# Mutating a helical minibinder against cerebellin-3

The target was cerebellin-3 from Procambarus clarkii, possibly a single domain of it.

Target sequence: MYLKMTITLIWLELGGLLAIGVKPPGDTSFTTPYNGTGPLANVFTNAPKKRITRDVTESHILEPSVVAFSVSKATGKLTAIAHVHFEVVMVNIGDGWDTATSEFLAPVAGSYHFIFTALGERNEDITMSLTKNGVDKATASGWKETFPYVVVSVLLDLKRLDKISVKLQEGSIFEPPSNETVTAFAGYLLSSS

Starting binder sequence: SQARVEARLESLIFQFLAVVRRVAAGDASDDEMADLKRQANAIRSQFRDAIVKFRDNYVSEDNPDNQELLAELEDMFDFMSAFIKAYLN

Folding the sequences together gives this model.
């Protein structure tokens, strides 16, 4: 109860603080403020507070949104245990891929297909998992050889803001130093729910 | 408890508001802006975690007040995302 009232007061303060028409919660028409004059003055000049209810209602009538991402080139810590980060964003339709965290945040509830592929360092076992909200949902292992190969392909039902990531559990990822990449992660919405 | 999760959510919103206030002052250095970006992304990530915890534990068909609160929290998350993209990118 208190939190709803606090959120309302915070929206009002944000409007005054930024000296712009900061819109009430639920305004799905938020746009980049770089269309305006000064960097902060125009961030939130757009929609009135009450537009959120209308936008939410109309979204229930619309066809399912296209949601897809494809990322590649493992970066950062490449030795277990690690959350795998990706340097290259090839596709981010529906804005589900969070570049800052290298996680997919489901923008709509629905059924999704995910696939990732990777190579392990030579002569080393590798184990990698796809996780949902930190819980392993699918795991693949490659036994030591020149460059062991791992693939995960899985369908998952997600709610909005469920997060999907790739976890290196054992071994090390081989990522060649060239611009060519061998590590890839992709997903897309099959149907909204 | 729901009160504890709501307090966490509220705290994260106020932490993000502090970032907004600092950016709005208009005099942060490039180094300070980079630090504000890191803070804002961390707060947003923690806020998402707390939203999912609230949703999974307290939102149901039989609780329309919590359904409405969830929608408000998701809107605040969208604001955090838009603000970071617009000013801290």

Every structure and binding outcome here came from a prediction of the interface, not from measurement.

## Mutant 1: A to M at position 3

Changing A to M at position 3 left predicted affinity about the same. Neither side chain, near the start of the binder's first helix, made steady contact with the target, so the extra hydrophobic surface apparently went unused. The starting design remained the reference, meaning the best design so far and the parent of the next mutant.

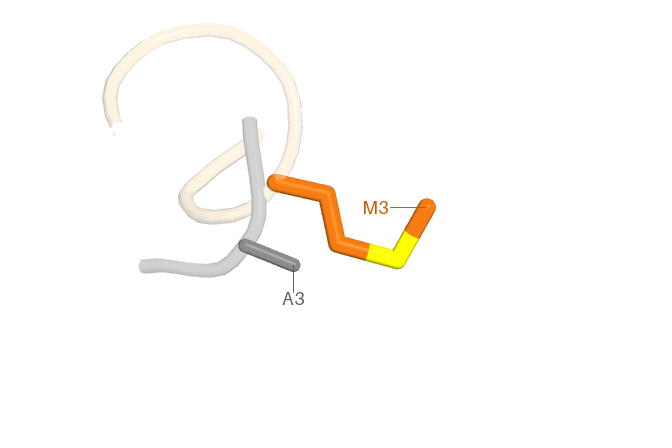
A to M at binder position 3, with the old side chain gray and the new one orange; target residues, blue in close-ups, were too distant to draw. Only one of the repeated predictions is pictured each time, with dashes for its possible hydrogen bonds; the text goes by what most predictions agree on, which may be fewer bonds.

## Mutant 2: F to R at position 14

With F to R at position 14, predicted affinity was higher. The phenylalanine in helix 1 had rested against target T6 and I10, which the arginine only grazed. Binder F83 gained contact with target L40, while binder E10 lost its hydrogen bond to target T6. These contacts did not clearly explain the gain, though a charged side chain may suit a partly exposed interface edge. This mutant became the reference.

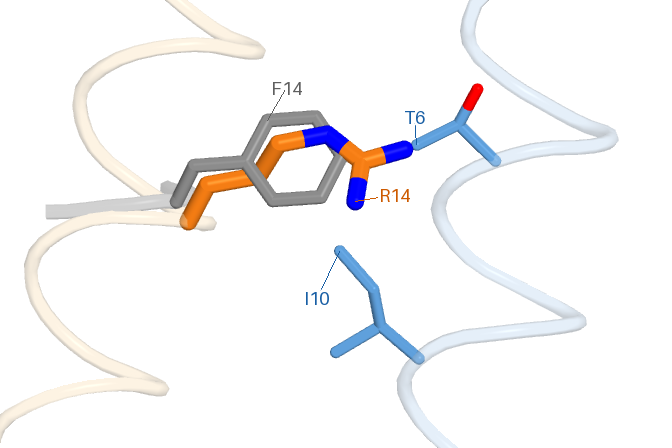
F to R at binder position 14, beside target T6 and I10.

## Mutant 3: L to E at position 69

Predicted affinity hardly moved with L to E at position 69, in helix 3. Leucine had touched target L3 and K4, whereas glutamate kept only L3 and formed no salt bridge with the lysine. Binder V52 also lost contact with target L161. The mutation was not kept.

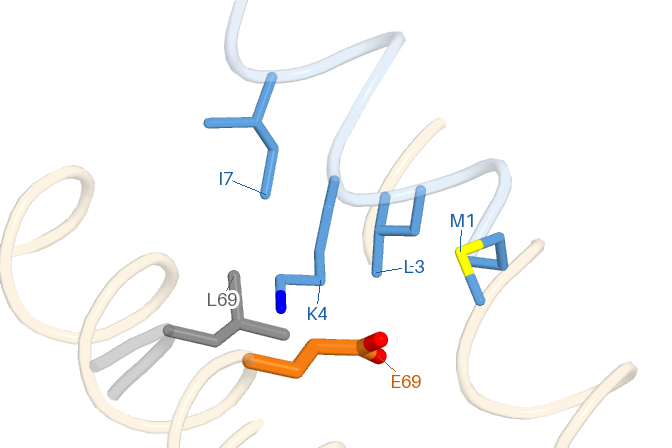
L to E at binder position 69, with target M1, L3, K4 and I7.

## Mutant 4: R to M at position 14, K to Q at position 85

Combining R to M at position 14 with K to Q at position 85 lowered predicted affinity. Methionine settled against target I10, and glutamine gave up the lysine's marginal contact with target D95. Elsewhere, binder E10 regained its hydrogen bond to target T6, but binder E68 stopped packing against target K4. The result fitted a preference for arginine over hydrophobic residues at position 14, although either mutation could have been responsible. Both were dropped.

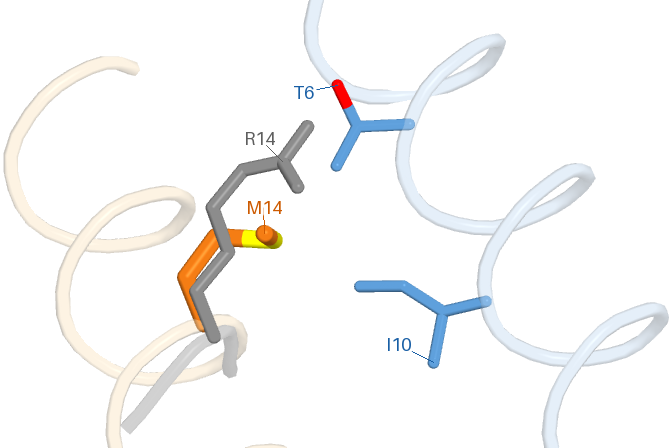
R to M at binder position 14, near target T6 and I10.

## Mutant 5: R to Q at position 55, L to D at position 69

R to Q at position 55 plus L to D at position 69 gave much lower predicted affinity, and the binder could no longer be placed reliably. In the reference, R55 of helix 2 formed a salt bridge with target D162, hydrogen-bonded to the backbone of target R160 and lay against target K159. Neutral glutamine could not supply that salt bridge. Since position 69 had tolerated glutamate, losing R55 was the likelier cause, but aspartate is shorter and a poorer helix former, so it may have contributed. The reference stood.

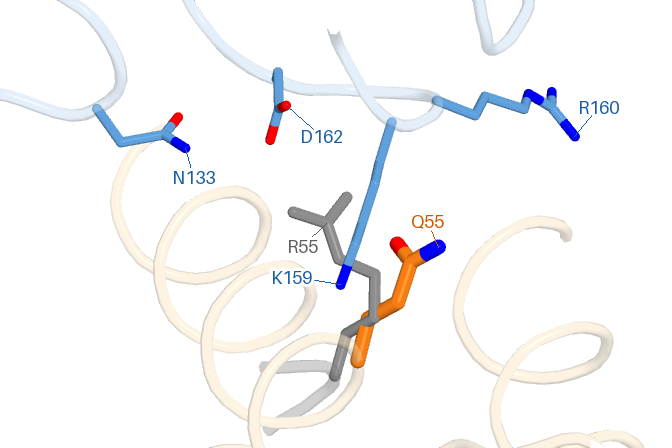
R to Q at binder position 55, with target N133, K159, R160 and D162.

## Mutant 6: R to K at position 48, D to N at position 65

Predicted affinity fell sharply after R to K at position 48 and D to N at position 65. From helix 2, R48 had packed against target L105, L161 and K163 while hydrogen-bonding to target N133 and the L161 backbone. Lysine kept the L105 contact and found a salt bridge with target E103, but both hydrogen bonds vanished and the binder shifted. Position 65 had no steady contact before or after, which pointed to position 48 without isolating it. Neither mutation was retained.

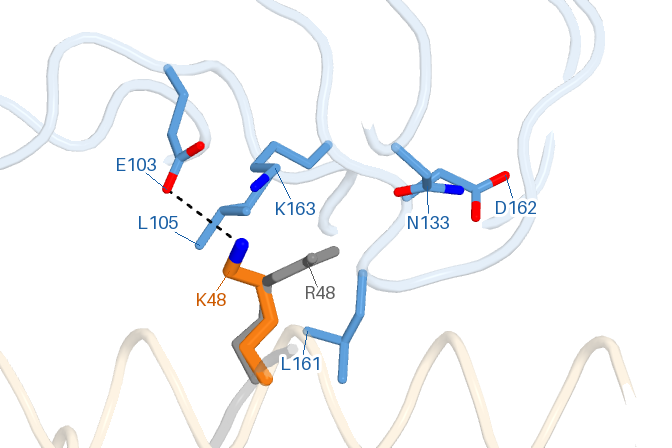
R to K at binder position 48, among target E103, L105, N133, L161 and K163.

## Mutant 7: A to P at position 82

A to P at position 82 made little difference to predicted affinity. Neither residue engaged the target steadily, and binder M76 picked up a contact with target I10. Proline usually disrupts helices, but perhaps mattered less this late in helix 3. The reference kept its alanine.

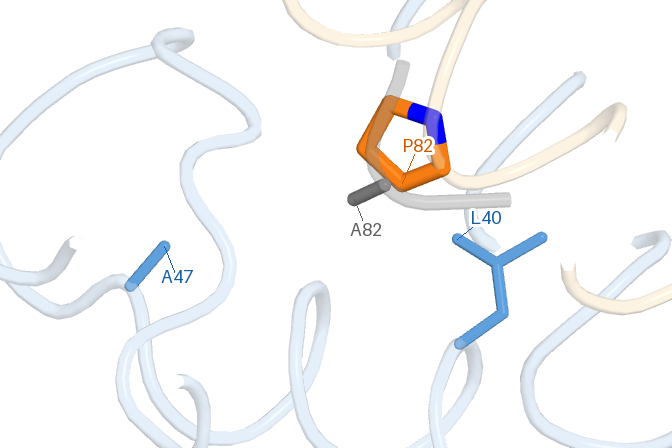
A to P at binder position 82, with target L40 and A47.

## Mutant 8: R to L at position 22, V to Y at position 52

The pair R to L at position 22 and V to Y at position 52 had far lower predicted affinity, with no dependable model of the complex. Binder R22 had made no steady target contact, whereas V52 in helix 2 had sat against target L161. A bulky tyrosine may not have fitted there, though an effect of losing the charge at position 22 could not be excluded. Both were discarded.

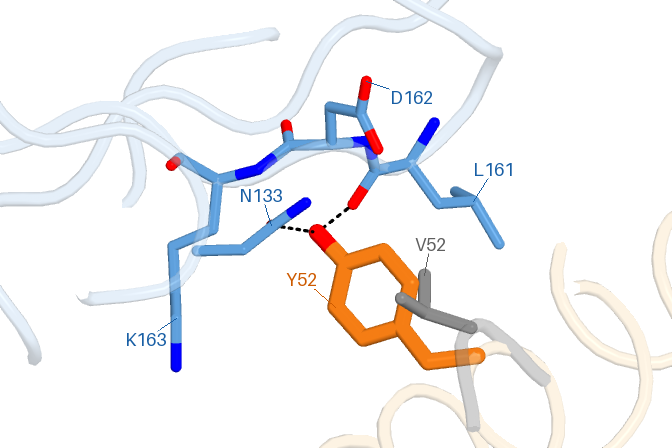
V to Y at binder position 52, with target N133, L161, D162 and K163.

## Mutant 9: I to S at position 13

After I to S at position 13, predicted affinity was essentially unchanged. The isoleucine in helix 1 had packed against target I7 and I10, and the small, polar serine merely brushed I10. Binder M76 reached target I10 and binder E10 hydrogen-bonded to target T6, possibly offsetting the loss. The serine was not carried forward.

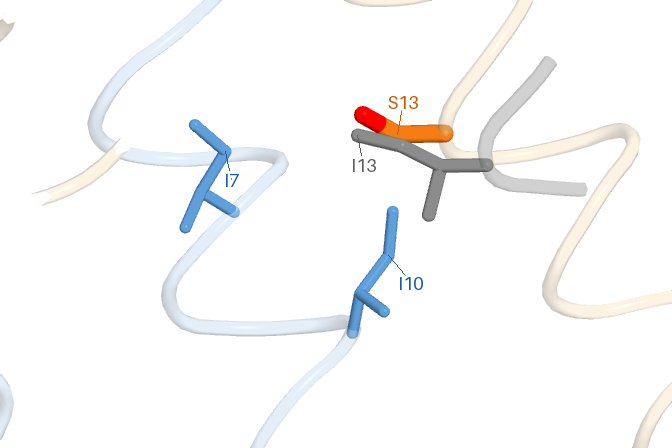
I to S at binder position 13, next to target I7 and I10.

## Mutant 10: E to N at position 72, F to M at position 79

Two helix 3 mutations, E to N at position 72 and F to M at position 79, left predicted affinity level. Position 72 had only glancing contacts either way. Binder F79 had touched target W11, L14, L18 and V43, and methionine held on to W11 and L14 while binder F83 moved from target L40 to L18. A flexible hydrophobic residue seemed adequate on this nonpolar patch, but the reference did not change.

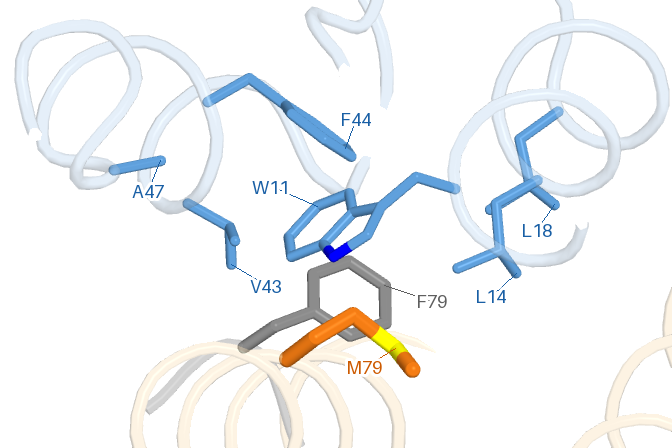
F to M at binder position 79, facing target W11, L14, L18 and V43.

## Mutant 11: A to M at position 24, R to K at position 44

Predicted affinity rose with A to M at position 24 and R to K at position 44. In helix 1, alanine had contacted target L40, whereas the longer methionine lay against L18 on the target's helix. The binder shifted, its F83 and Y87 leaving target L40 and Y87 also meeting L18. In helix 2, lysine preserved the arginine's salt bridge with target D98. Better hydrophobic cover of L18 was a plausible explanation, but neither mutation was tested alone. This mutant, which still carried R14, became the reference.

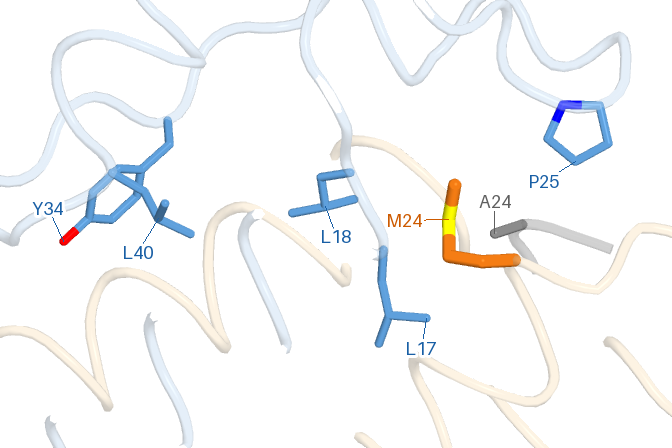
A to M at binder position 24, with target L17, L18, Y34 and L40.

## Mutant 12: R to N at position 21, N to D at position 66

R to N at position 21, together with N to D at position 66, resulted in lower predicted affinity. Binder N21 still touched target L17 but lacked the arginine's salt bridge to target E13, and D66 lost a faint contact with target M1. Binder E72 also lost its salt bridge to target K4, while binder E61 gained one to target K159. Leaving E13 unpaired was a likely cost, though not an isolated one. Neither mutation was kept.

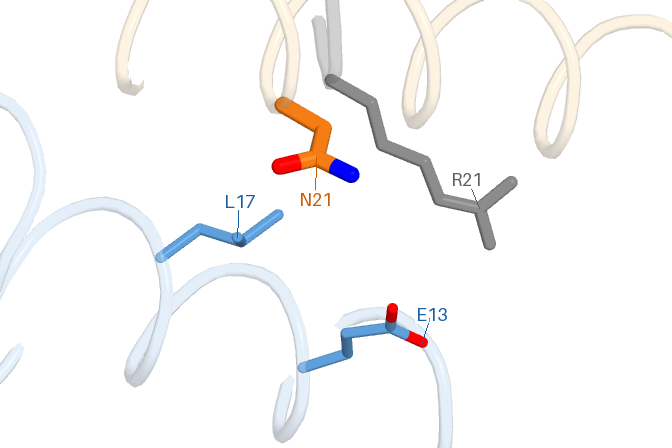
R to N at binder position 21, beside target E13 and L17.

## Mutant 13: K to Y at position 44

On its own, K to Y at position 44 made predicted affinity much lower. The salt bridge with target D98 disappeared, and the tyrosine only skimmed target D98 and L105. The bridge between binder E72 and target K4 went too. Arginine and lysine had both paired with D98, so this site appeared to need positive charge. The reference kept K44.

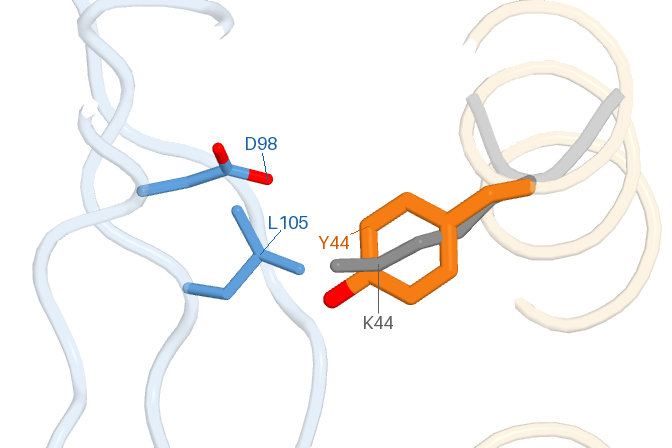
K to Y at binder position 44, near target D98 and L105.

## Mutant 14: R to K at position 48

R to K at position 48, this time alone, caused a large drop in predicted affinity. Lysine still touched target L105 and remained near the like charge of target K163, but lost the packing against L161 and K163 and the hydrogen bonds to target N133 and the L161 backbone. Charge was evidently not enough: arginine's flat guanidinium group can donate hydrogen bonds over a wider span than lysine's single amine. R48 stayed.

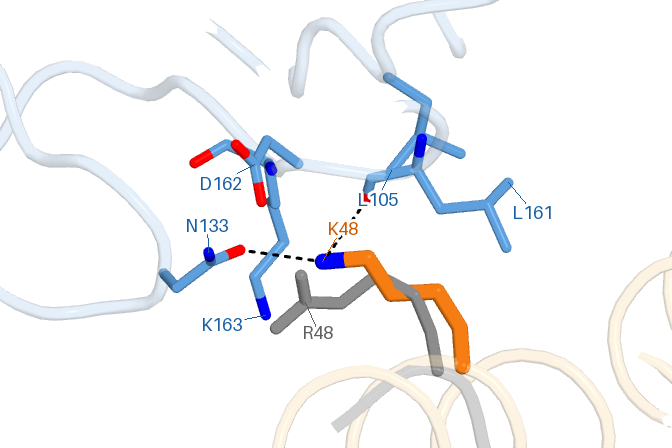
R to K at binder position 48, with target L105, N133, L161, D162 and K163.

## Mutant 15: I to M at position 13, Y to W at position 87

Predicted affinity was similar with I to M at position 13 and Y to W at position 87. Methionine kept target I7 and exchanged target I10 for L3, while the larger tryptophan at the end of helix 3 had less contact with target L18 than tyrosine had. Binder L73 newly touched target I7. The hydrophobic contacts seemed simply to redistribute, and the reference was retained.

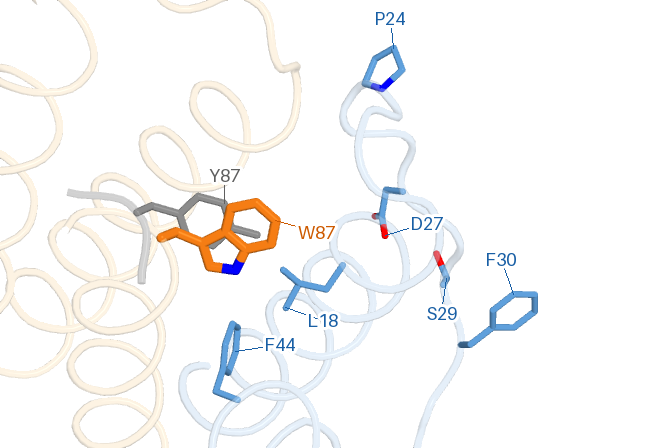
Y to W at binder position 87, with target L18, P24, F30 and F44.

## Mutant 16: I to W at position 51, A to Y at position 82

Introducing I to W at position 51 and A to Y at position 82 lowered predicted affinity greatly. Each kept its partner, target L161 for position 51 and target Y34 for position 82, but binder R48 no longer packed against L161. Tryptophan, one helical turn from R48, may have crowded it, although the tyrosine's share was unknown. Both were dropped.

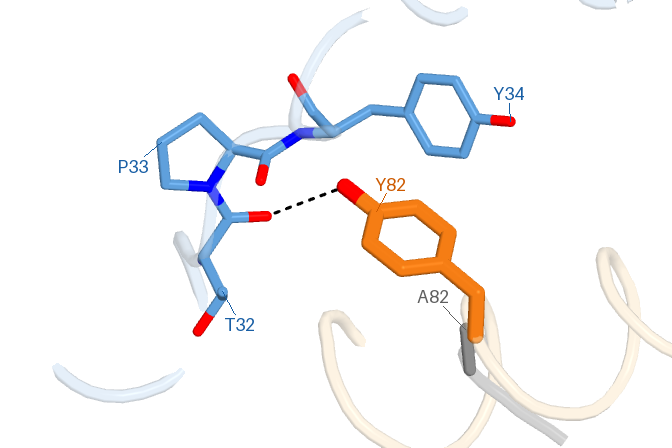
A to Y at binder position 82, beside target T32, P33 and Y34.

## Mutant 17: M to L at position 24, E to M at position 72

M to L at position 24 with E to M at position 72 produced no clear change in predicted affinity. Leucine covered target L17 as well as L18. Binder M72 traded the salt bridge with target K4 for packing against both K4 and I7, and binder D65 took over as the lysine's charged partner, which may have compensated. The reference stayed as it was.

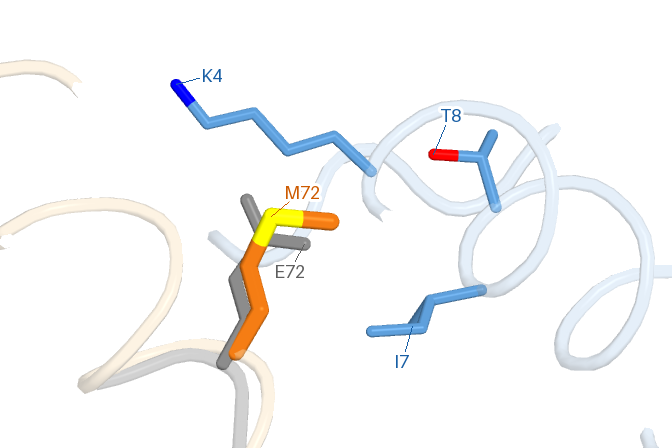
E to M at binder position 72, with target K4, I7 and T8.

## Mutant 18: F to S at position 77

Predicted affinity was far lower with F to S at position 77. The phenylalanine in helix 3 had pressed against target L161, while serine made no steady contact. The binder shifted, and its R48 lost contact with target L105 along with the hydrogen bonds to target N133 and the L161 backbone. The ring probably both covered L161 and helped hold the binder where R48 could engage. The mutation was rejected.

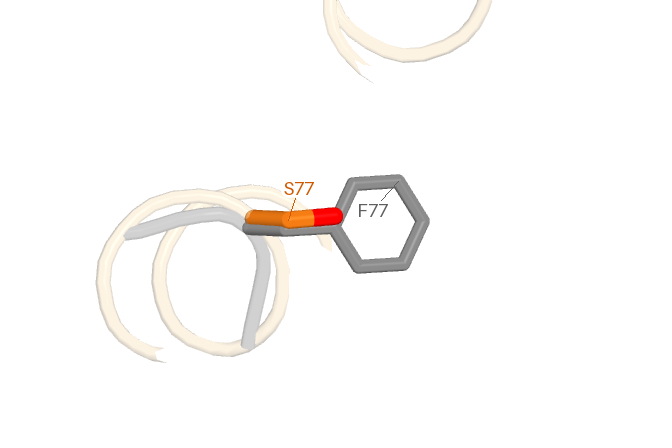
F to S at binder position 77, with the old binder laid onto the new pose and no target residue near enough to draw.

## The final design and what the predictions favored

The best design was mutant 11, carrying F to R at position 14, A to M at position 24 and R to K at position 44. Its predicted affinity was much higher than that of the starting design, and its interface was modelled with confidence.

Final binder sequence: SQARVEARLESLIRQFLAVVRRVMAGDASDDEMADLKRQANAIKSQFRDAIVKFRDNYVSEDNPDNQELLAELEDMFDFMSAFIKAYLN

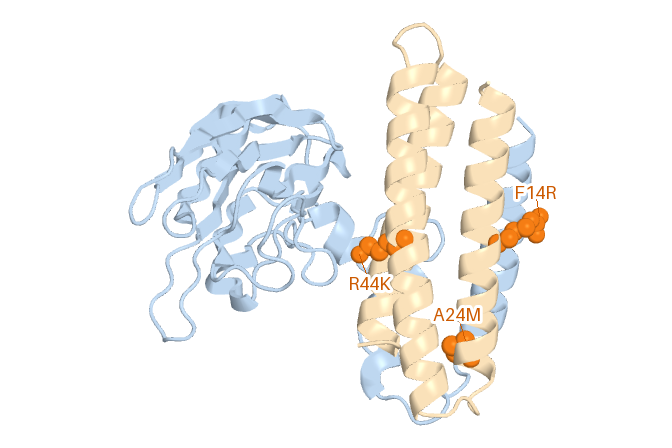
The whole final complex, with the target pale blue, the binder pale orange and the side chains that differ from the start as orange spheres.

The predictions were most demanding around target L161. They favored arginine at binder position 48, apparently for its hydrogen bonds and packing, a large hydrophobic residue such as phenylalanine at 77, and a positive charge at 44 facing target D98. With less certainty, because the evidence came from double mutants, they favored compact hydrophobic residues at 51 and 52 and arginine at 55 facing target D162.

Along the target's N-terminal helix, the predictions allowed more variety. They favored methionine or leucine at binder position 24 against target L18, phenylalanine or methionine at 79 against target W11 and L14, arginine at the edge position 14, and probably arginine at 21 opposite target E13. Binder positions 13, 69, 72 and 87 accepted substitutions without benefit.

The changes to avoid, by these predictions, were lysine at binder position 48, a small polar residue at 77, loss of the salt bridge at 44, and probably bulky aromatics at 51 or 52 and neutral residues at 21 or 55.